# Shaping a minibinder against a DUF4326 domain-containing protein

A tyrosine stands out on one helix of our target, a DUF4326 domain-containing protein, offering both a ring to lean on and a hydroxyl for hydrogen bonding. A lysine lies one turn away, and a largely hydrophobic tail follows.

Target sequence: MNRCRAVNLNKEPCDVVVMRPSKWGNPFPLRREEDREVVLDKYKNWLTEQIRTGNLTREDFKELEGKRLGCCCKPKLCHADILSYVANKLFEPSLDKLFDI

Our starting point is a helical minibinder of 87 residues: SEVARQEFLFEVIEAFMNAMPEFSEEERREAKRIREMFLEAKKRNGGKLTEPEKAFFRLELEMMLELIESKGLYEDFKEFFKRKKNQ

The predicted pose of the binder on its target:
């Protein structure tokens, strides 16, 4: 299975811990539950900027390919969900399907 | 080429979002901003993009397609895309 997914490391085994101090960690602290969506949007924008500048490369994301990404937040939405989405899309050629029409 | 395909897709998405009332002004502005970033990056690189830039814009395009799908418009978008491609 090549699909990367987020897991709660307190509830099941994981392959890669993606919490701080990992390079995959969310640098934006969540201080109040009501800020969760704003903080995750900041993480998403930060992550895509790391990709654009080359600070996190396709090669870096290979360590996540097909892996269970461990965080402590699930089932709540967390940065590991964003990481798994991006990792899956970086290796999936989905845009080419449109050009087959 | 991938750059040519990305350029075409940005153009078609912007046209589609401008034509469909389901998209907010903020969503239209963001799509326009990302396409402008793409064109500027191409200009800086003599008509090409670096590998990190291609990855970034591919991801941005995927997110725009998901936005279109979230509005229930993906089948309409595919038909719109097909018509533009055949012009």

Every structure and effect described here comes from computer prediction of the interface, not from measurement. Each mutant carries one or two swaps in the binder and is compared with the current lead, initially the starting design.

## M63S+Y74A

Binder M63, on helix 3, rests against target Y85, while Y74, on helix 4, grazes target L98. Could M63S+Y74A cost the binder some of its grip?

Prediction: Yes, the grip loosens greatly. No reliable bound arrangement emerges. Shrinking both side chains may remove useful packing, but we cannot separate their effects.

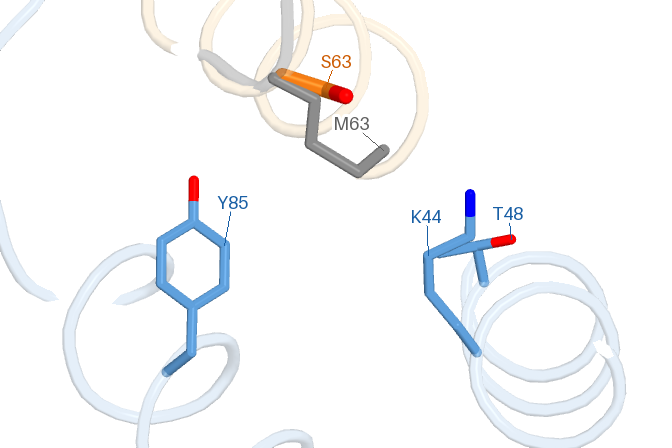
M63S is laid onto the earlier design's pose near target K44, T48 and Y85, with the old side chain gray, the new one orange and target residues blue. In every panel, a dashed line is a polar contact in that particular model; the text follows the consensus of the predictions, so the two can differ.

## M63Y

This swap puts an aromatic ring in place of the methionine that meets target Y85. Is binding preserved in the M63Y mutant?

Prediction: No, it is sharply reduced. The binder cannot be placed with confidence. Perhaps a rigid ring fits poorly where a flexible chain can settle.

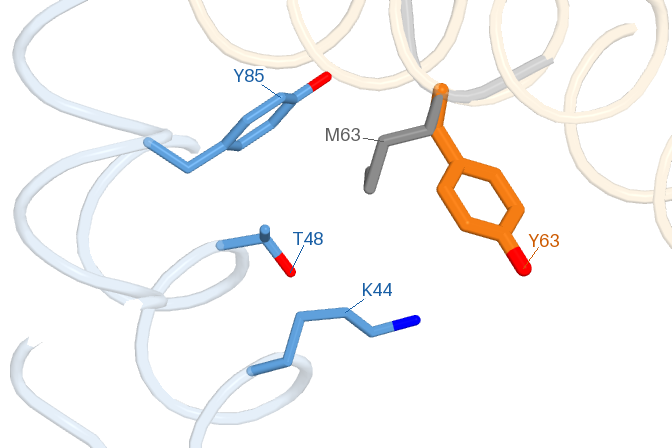
M63Y is overlaid on the earlier pose beside target K44, T48 and Y85.

## K78W+K82V

On helix 4, binder K78 lies against target L98 and I101, and binder K82 also meets that isoleucine. Weaker or stronger: the binder with K78W+K82V?

Prediction: Much weaker. With no trustworthy pose, the cause is unclear, but more hydrophobic side chains do not automatically suit a hydrophobic tail.

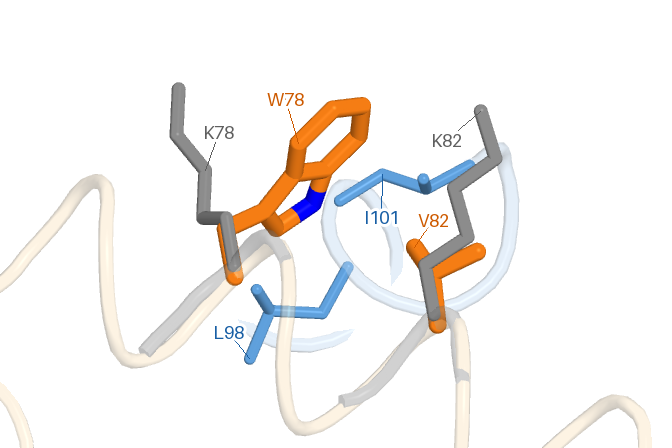
K78W+K82V is set on the earlier pose with target L98 and I101.

## F56E+F77I

Binder F56, on helix 3, covers target T48 and R52, while F77, on helix 4, skims target L98. Plainly, does F56E+F77I help or harm binding?

Prediction: It harms binding badly. The docking becomes uncertain. Glutamate might in principle pair with the target's arginine, but losing the rings probably outweighs any such attraction.

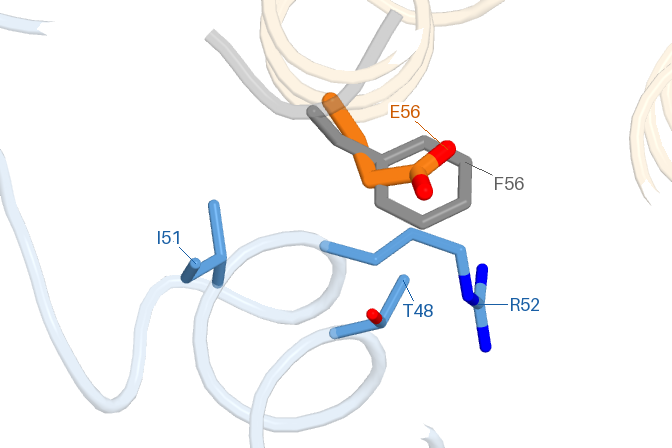
F56E appears with target T48, I51 and R52.

## R58Q+F81M

Binder R58, on helix 3, touches target P93 and L95 and sits near the like charge of the target's own R58. Binder F81, on helix 4, meets target L98 and F99. Could R58Q+F81M loosen the grip?

Prediction: Yes, severely. No convincing complex forms. Any relief from repulsion may be outweighed by lost packing at either position.

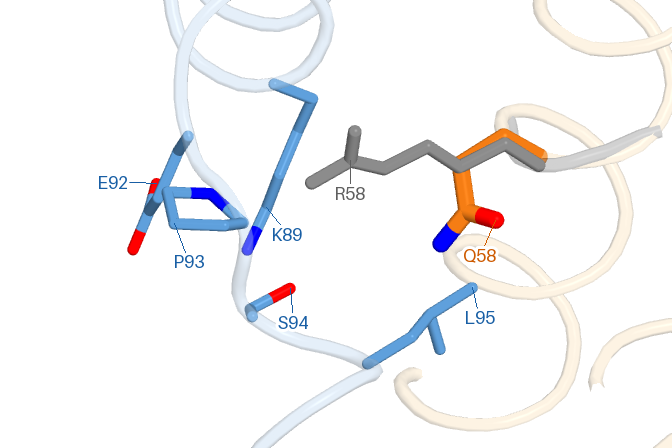
R58Q is superimposed on the earlier pose near target K89, E92, P93, S94 and L95.

## E66D

Binder E66, on helix 3, leans on target Y85 and hydrogen-bonds to it. Does binding survive E66D, which shortens the side chain by one carbon?

Prediction: It survives and improves greatly. D66 keeps both interactions and adds a salt bridge to target K89, which binder L59 now touches too. The shorter acid probably holds its charge in a better spot. This mutant becomes the current lead.

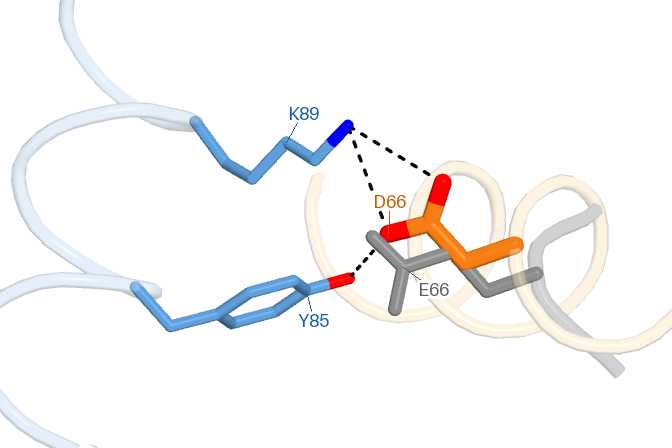
E66D is shown beside target Y85 and K89.

## P52L

Binder P52, early in helix 3, nestles against G54 in a target loop. Is the binder weaker or stronger with P52L?

Prediction: Far weaker. Its position on the target is no longer well defined. Compact, rigid proline may shape the start of the helix and fit where leucine would crowd the loop.

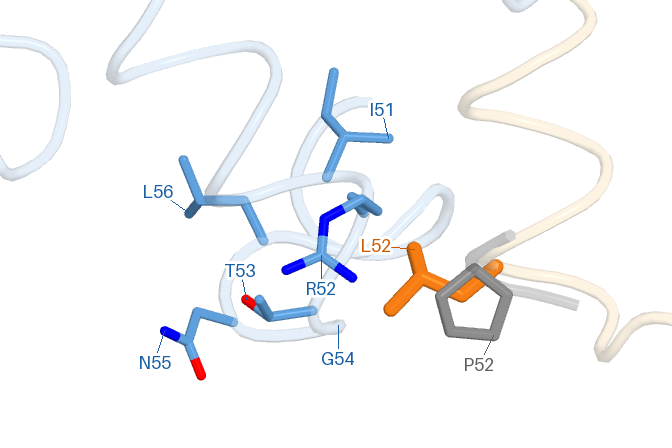
P52L is placed on the earlier pose beside target residues I51 through L56.

## F56I

Here a branched aliphatic side chain replaces the ring lying over target T48 and R52. Simply put, does F56I help or harm?

Prediction: It does great harm. No dependable pose is found. Hydrophobicity alone seems insufficient, perhaps because a flat ring lies better along the arginine.

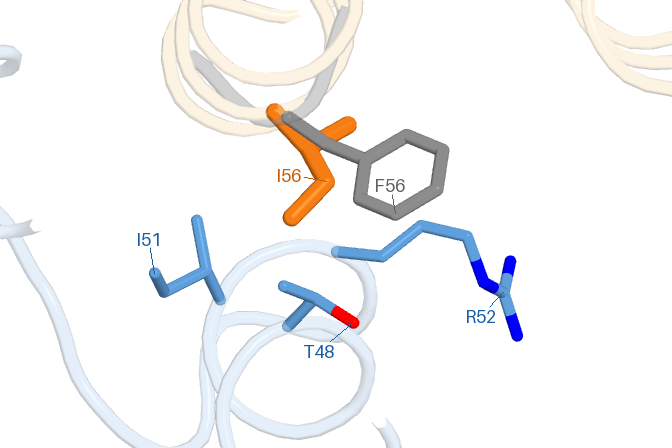
F56I is mapped onto the earlier pose with target T48, I51 and R52.

## R5M+D66E

In the current lead, R5 on helix 1 touches target F99, and D66 engages target Y85 and K89. Could R5M+D66E weaken the binder's hold?

Prediction: Yes, by a wide margin. Both positions keep their contacts, even the salt bridge, so these do not explain the drop. Given the effect of E66D alone, its reversal is the likely cause.

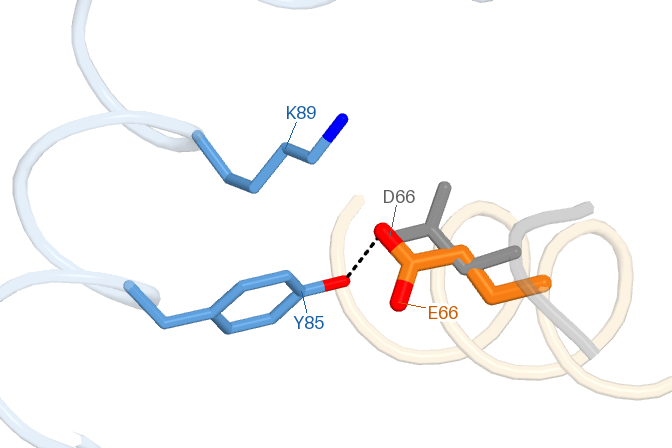
D66E is drawn with target Y85 and K89.

## L9A+F56Y

Binder L9, on helix 1, contacts target L98 and F99, while binder F56 covers target T48 and R52. Is binding preserved with L9A+F56Y?

Prediction: Yes, essentially unchanged. Y56 keeps the same partners, and A9 meets target L95. Nearby, binder R58 gains a hydrogen bond to the backbone of target L90, while binder L61 leaves target L95. Retaining a ring probably preserves the fit at position 56. The current lead stays.

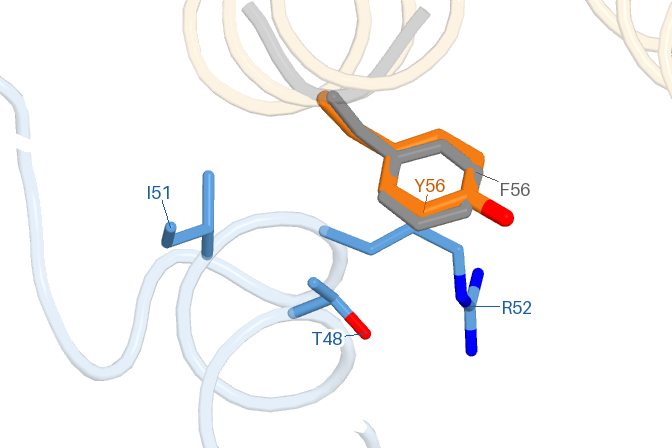
F56Y is seen against target T48, I51 and R52.

## M63G+K85Y

Binder M63 rests on target Y85, and the binder's K85, on helix 4, hydrogen-bonds to the backbone of target F99 and I101. Weaker or stronger with M63G+K85Y?

Prediction: Much weaker. Glycine hardly reaches target Y85, and the binder's new tyrosine lies against the tail without those hydrogen bonds. Either loss could matter, and glycine may also destabilize helix 3.

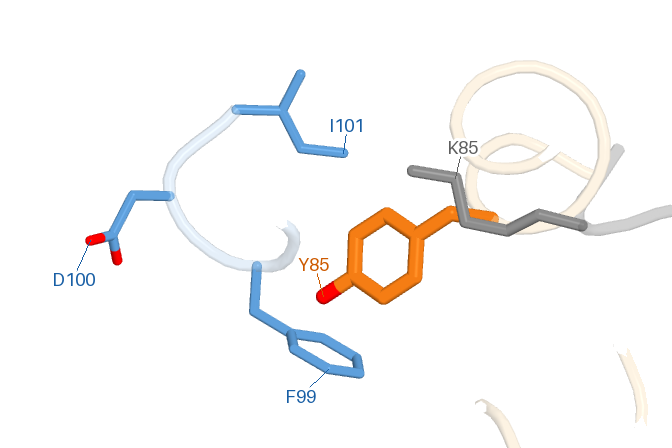
Binder swap K85Y appears beside target F99, D100 and I101.

## L9A+E62N

Binder L9 touches target L98 and F99. On helix 3, E62 forms a salt bridge with target K89, leans on target L95 and hydrogen-bonds to target S94 and L95. Does L9A+E62N help or harm binding?

Prediction: It helps. A9 only brushes target L95. N62 gives up the salt bridge but hydrogen-bonds to target S94 and the backbone of target K89 and E92. A short amide may suit this stretch of backbone, though neither swap is tested alone. Both join E66D in the current lead.

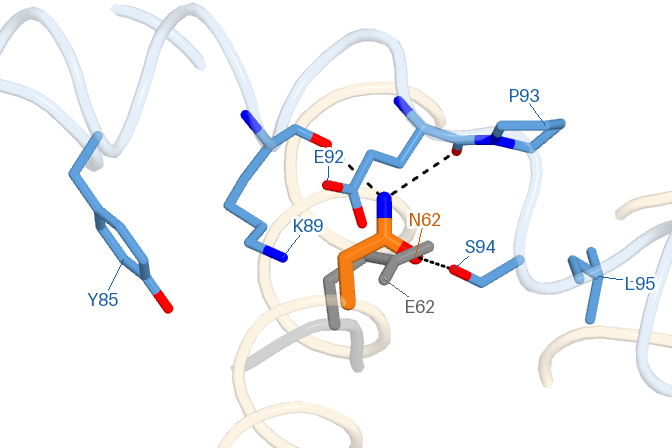
E62N is shown among target Y85, K89 and E92 through L95.

## L59F

Binder L59, midway along helix 3, tucks against target V86, K89 and L90. Could L59F cost some grip?

Prediction: Yes, a great deal. The ring keeps target V86 and K89 and reaches T48 but loses L90, while binder R5 slips off target L95. The extra bulk probably disturbs how the helix sits.

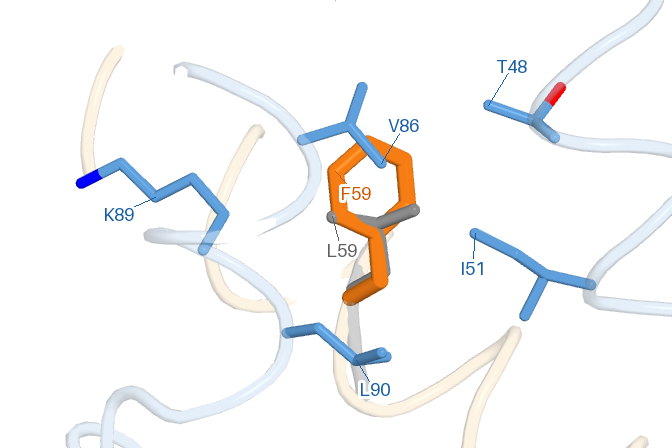
L59F is surrounded by target T48, I51, V86, K89 and L90.

## E60Q

Binder E60, on helix 3, makes only glancing contact with target T48. Is binding preserved when E60Q removes its charge?

Prediction: Yes, essentially preserved. Glutamine is just as peripheral, suggesting that this charge matters little. The swap is not carried forward.

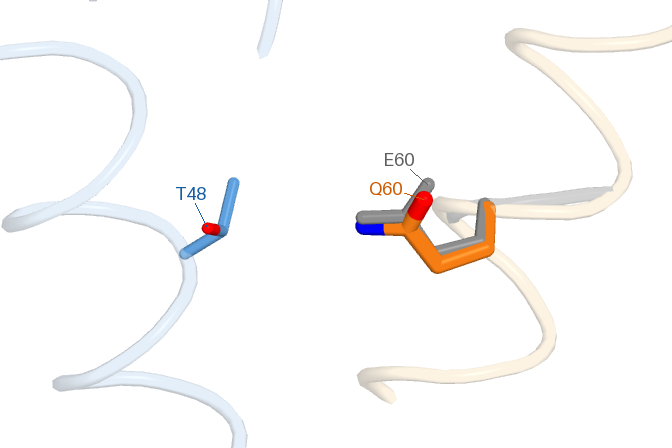
E60Q is pictured near target T48.

## M63A+K85R

Binder M63 now spans target K44 and Y85, while binder K85 bonds to the backbone of target F99 and I101. Does M63A+K85R leave binding weaker or stronger?

Prediction: Weaker. Arginine keeps those bonds and also reaches the backbone of target L98, but alanine scarcely meets target Y85, and binder L59 loses target L90. Lost methionine packing is the likelier cause, though it is not isolated.

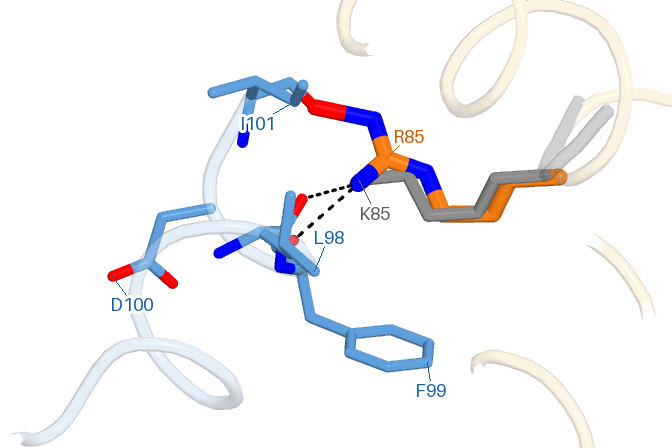
K85R lies alongside target L98, F99, D100 and I101.

## A55T+R58E

Binder A55, on helix 3, is just within reach of target I51, R58 and L90, and binder R58 faces the like charge of target R58. In plain terms, is A55T+R58E a help or a harm?

Prediction: Neither, really. T55 settles against target I51, and E58 forms a salt bridge with target R58. The cost of stripping water from polar groups may offset these gains. The current lead is unchanged.

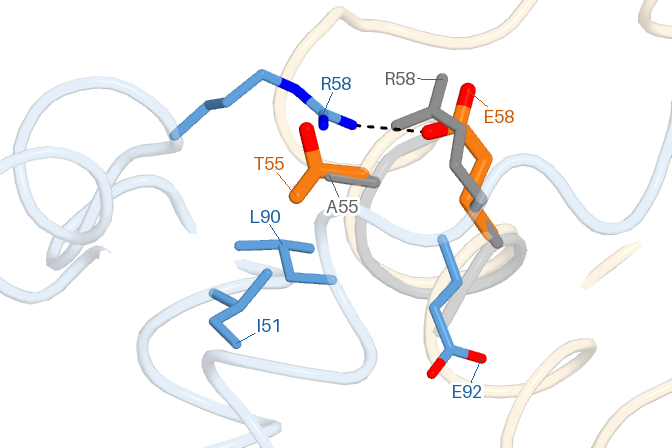
A55T+R58E is displayed with target I51, R58, L90 and E92.

## R5M

Binder R5 lies against target L95 and F99 and pairs with the charge of target D96. Could R5M loosen the binder's grip?

Prediction: No, the grip stays about as before. Methionine loses the salt bridge, keeps the packing and reaches target I101, apparently an even trade. This supports blaming D66E for the earlier R5M+D66E result. The current lead keeps R5.

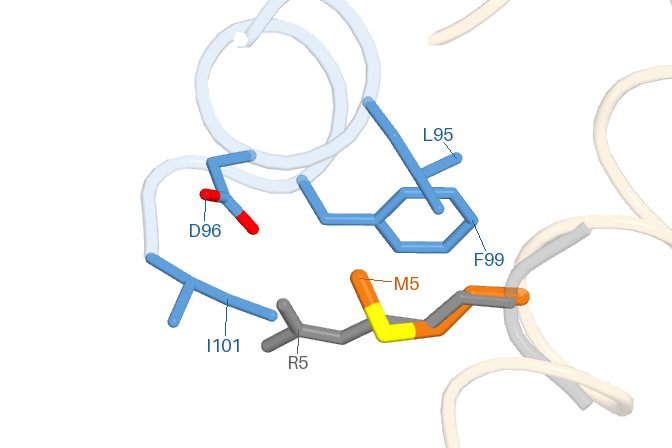
R5M is drawn near target L95, D96, F99 and I101.

## F56Y+L61F

Binder F56 covers target T48 and R52, while L61, also on helix 3, only skirts target S94 and L95. Is binding preserved in the F56Y+L61F mutant?

Prediction: Preserved and improved. Y56 keeps its partners, and F61 presses against target L95 and L98. The larger side chain at 61 plausibly fills space beside those leucines, but neither swap can claim sole credit. This mutant becomes the current lead.

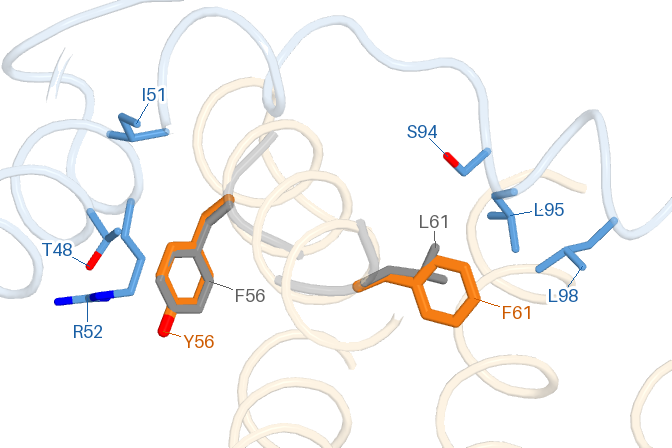
F56Y+L61F is shown with target T48, I51, R52, S94, L95 and L98.

## The resulting design

The best design overall carries L9A+F56Y+L61F+E62N+E66D. It is predicted to bind far better than the start, with a confidently modelled interface.

Final sequence: SEVARQEFAFEVIEAFMNAMPEFSEEERREAKRIREMFLEAKKRNGGKLTEPEKAYFRLEFNMMLDLIESKGLYEDFKEFFKRKKNQ

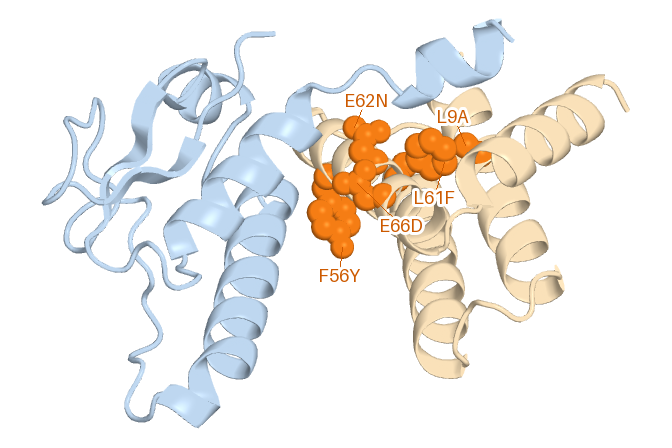
The whole final complex shows the target in pale blue and the binder in pale orange, with side chains that differ from the start as orange spheres.

## What does this target want from a binder?

The predictions favor an interface carried by binder helix 3, with closely matched side chains. Proline at 52 meets the target's G54 loop, and phenylalanine or tyrosine at 56 covers target T48 and R52. Leucine at 59 fits beside target V86 and L90, and methionine at 63 lies on target Y85. The clearest single gain is aspartate at 66, facing target Y85 and K89. An amide at 62, for target backbone, and a ring at 61, for target L95 and L98, also look favorable, though each arrives with another swap.

Helices 1 and 4 hold the target's tail in the models. Binder F8 and F81 meet target F99, binder K78 meets target I101, and binder K85 donates hydrogen bonds to the tail's backbone. Binder positions 5 and 60 appear more forgiving.

The predictions argue against losing the ring at 56, putting rings at 59 or 63, exchanging P52 for leucine, or lengthening the acid at 66. Paired swaps also caution against shrinking M63 or making K78 and K82 hydrophobic. Above all, they favor fit: an added salt bridge or a greasier side chain does not by itself improve computed binding.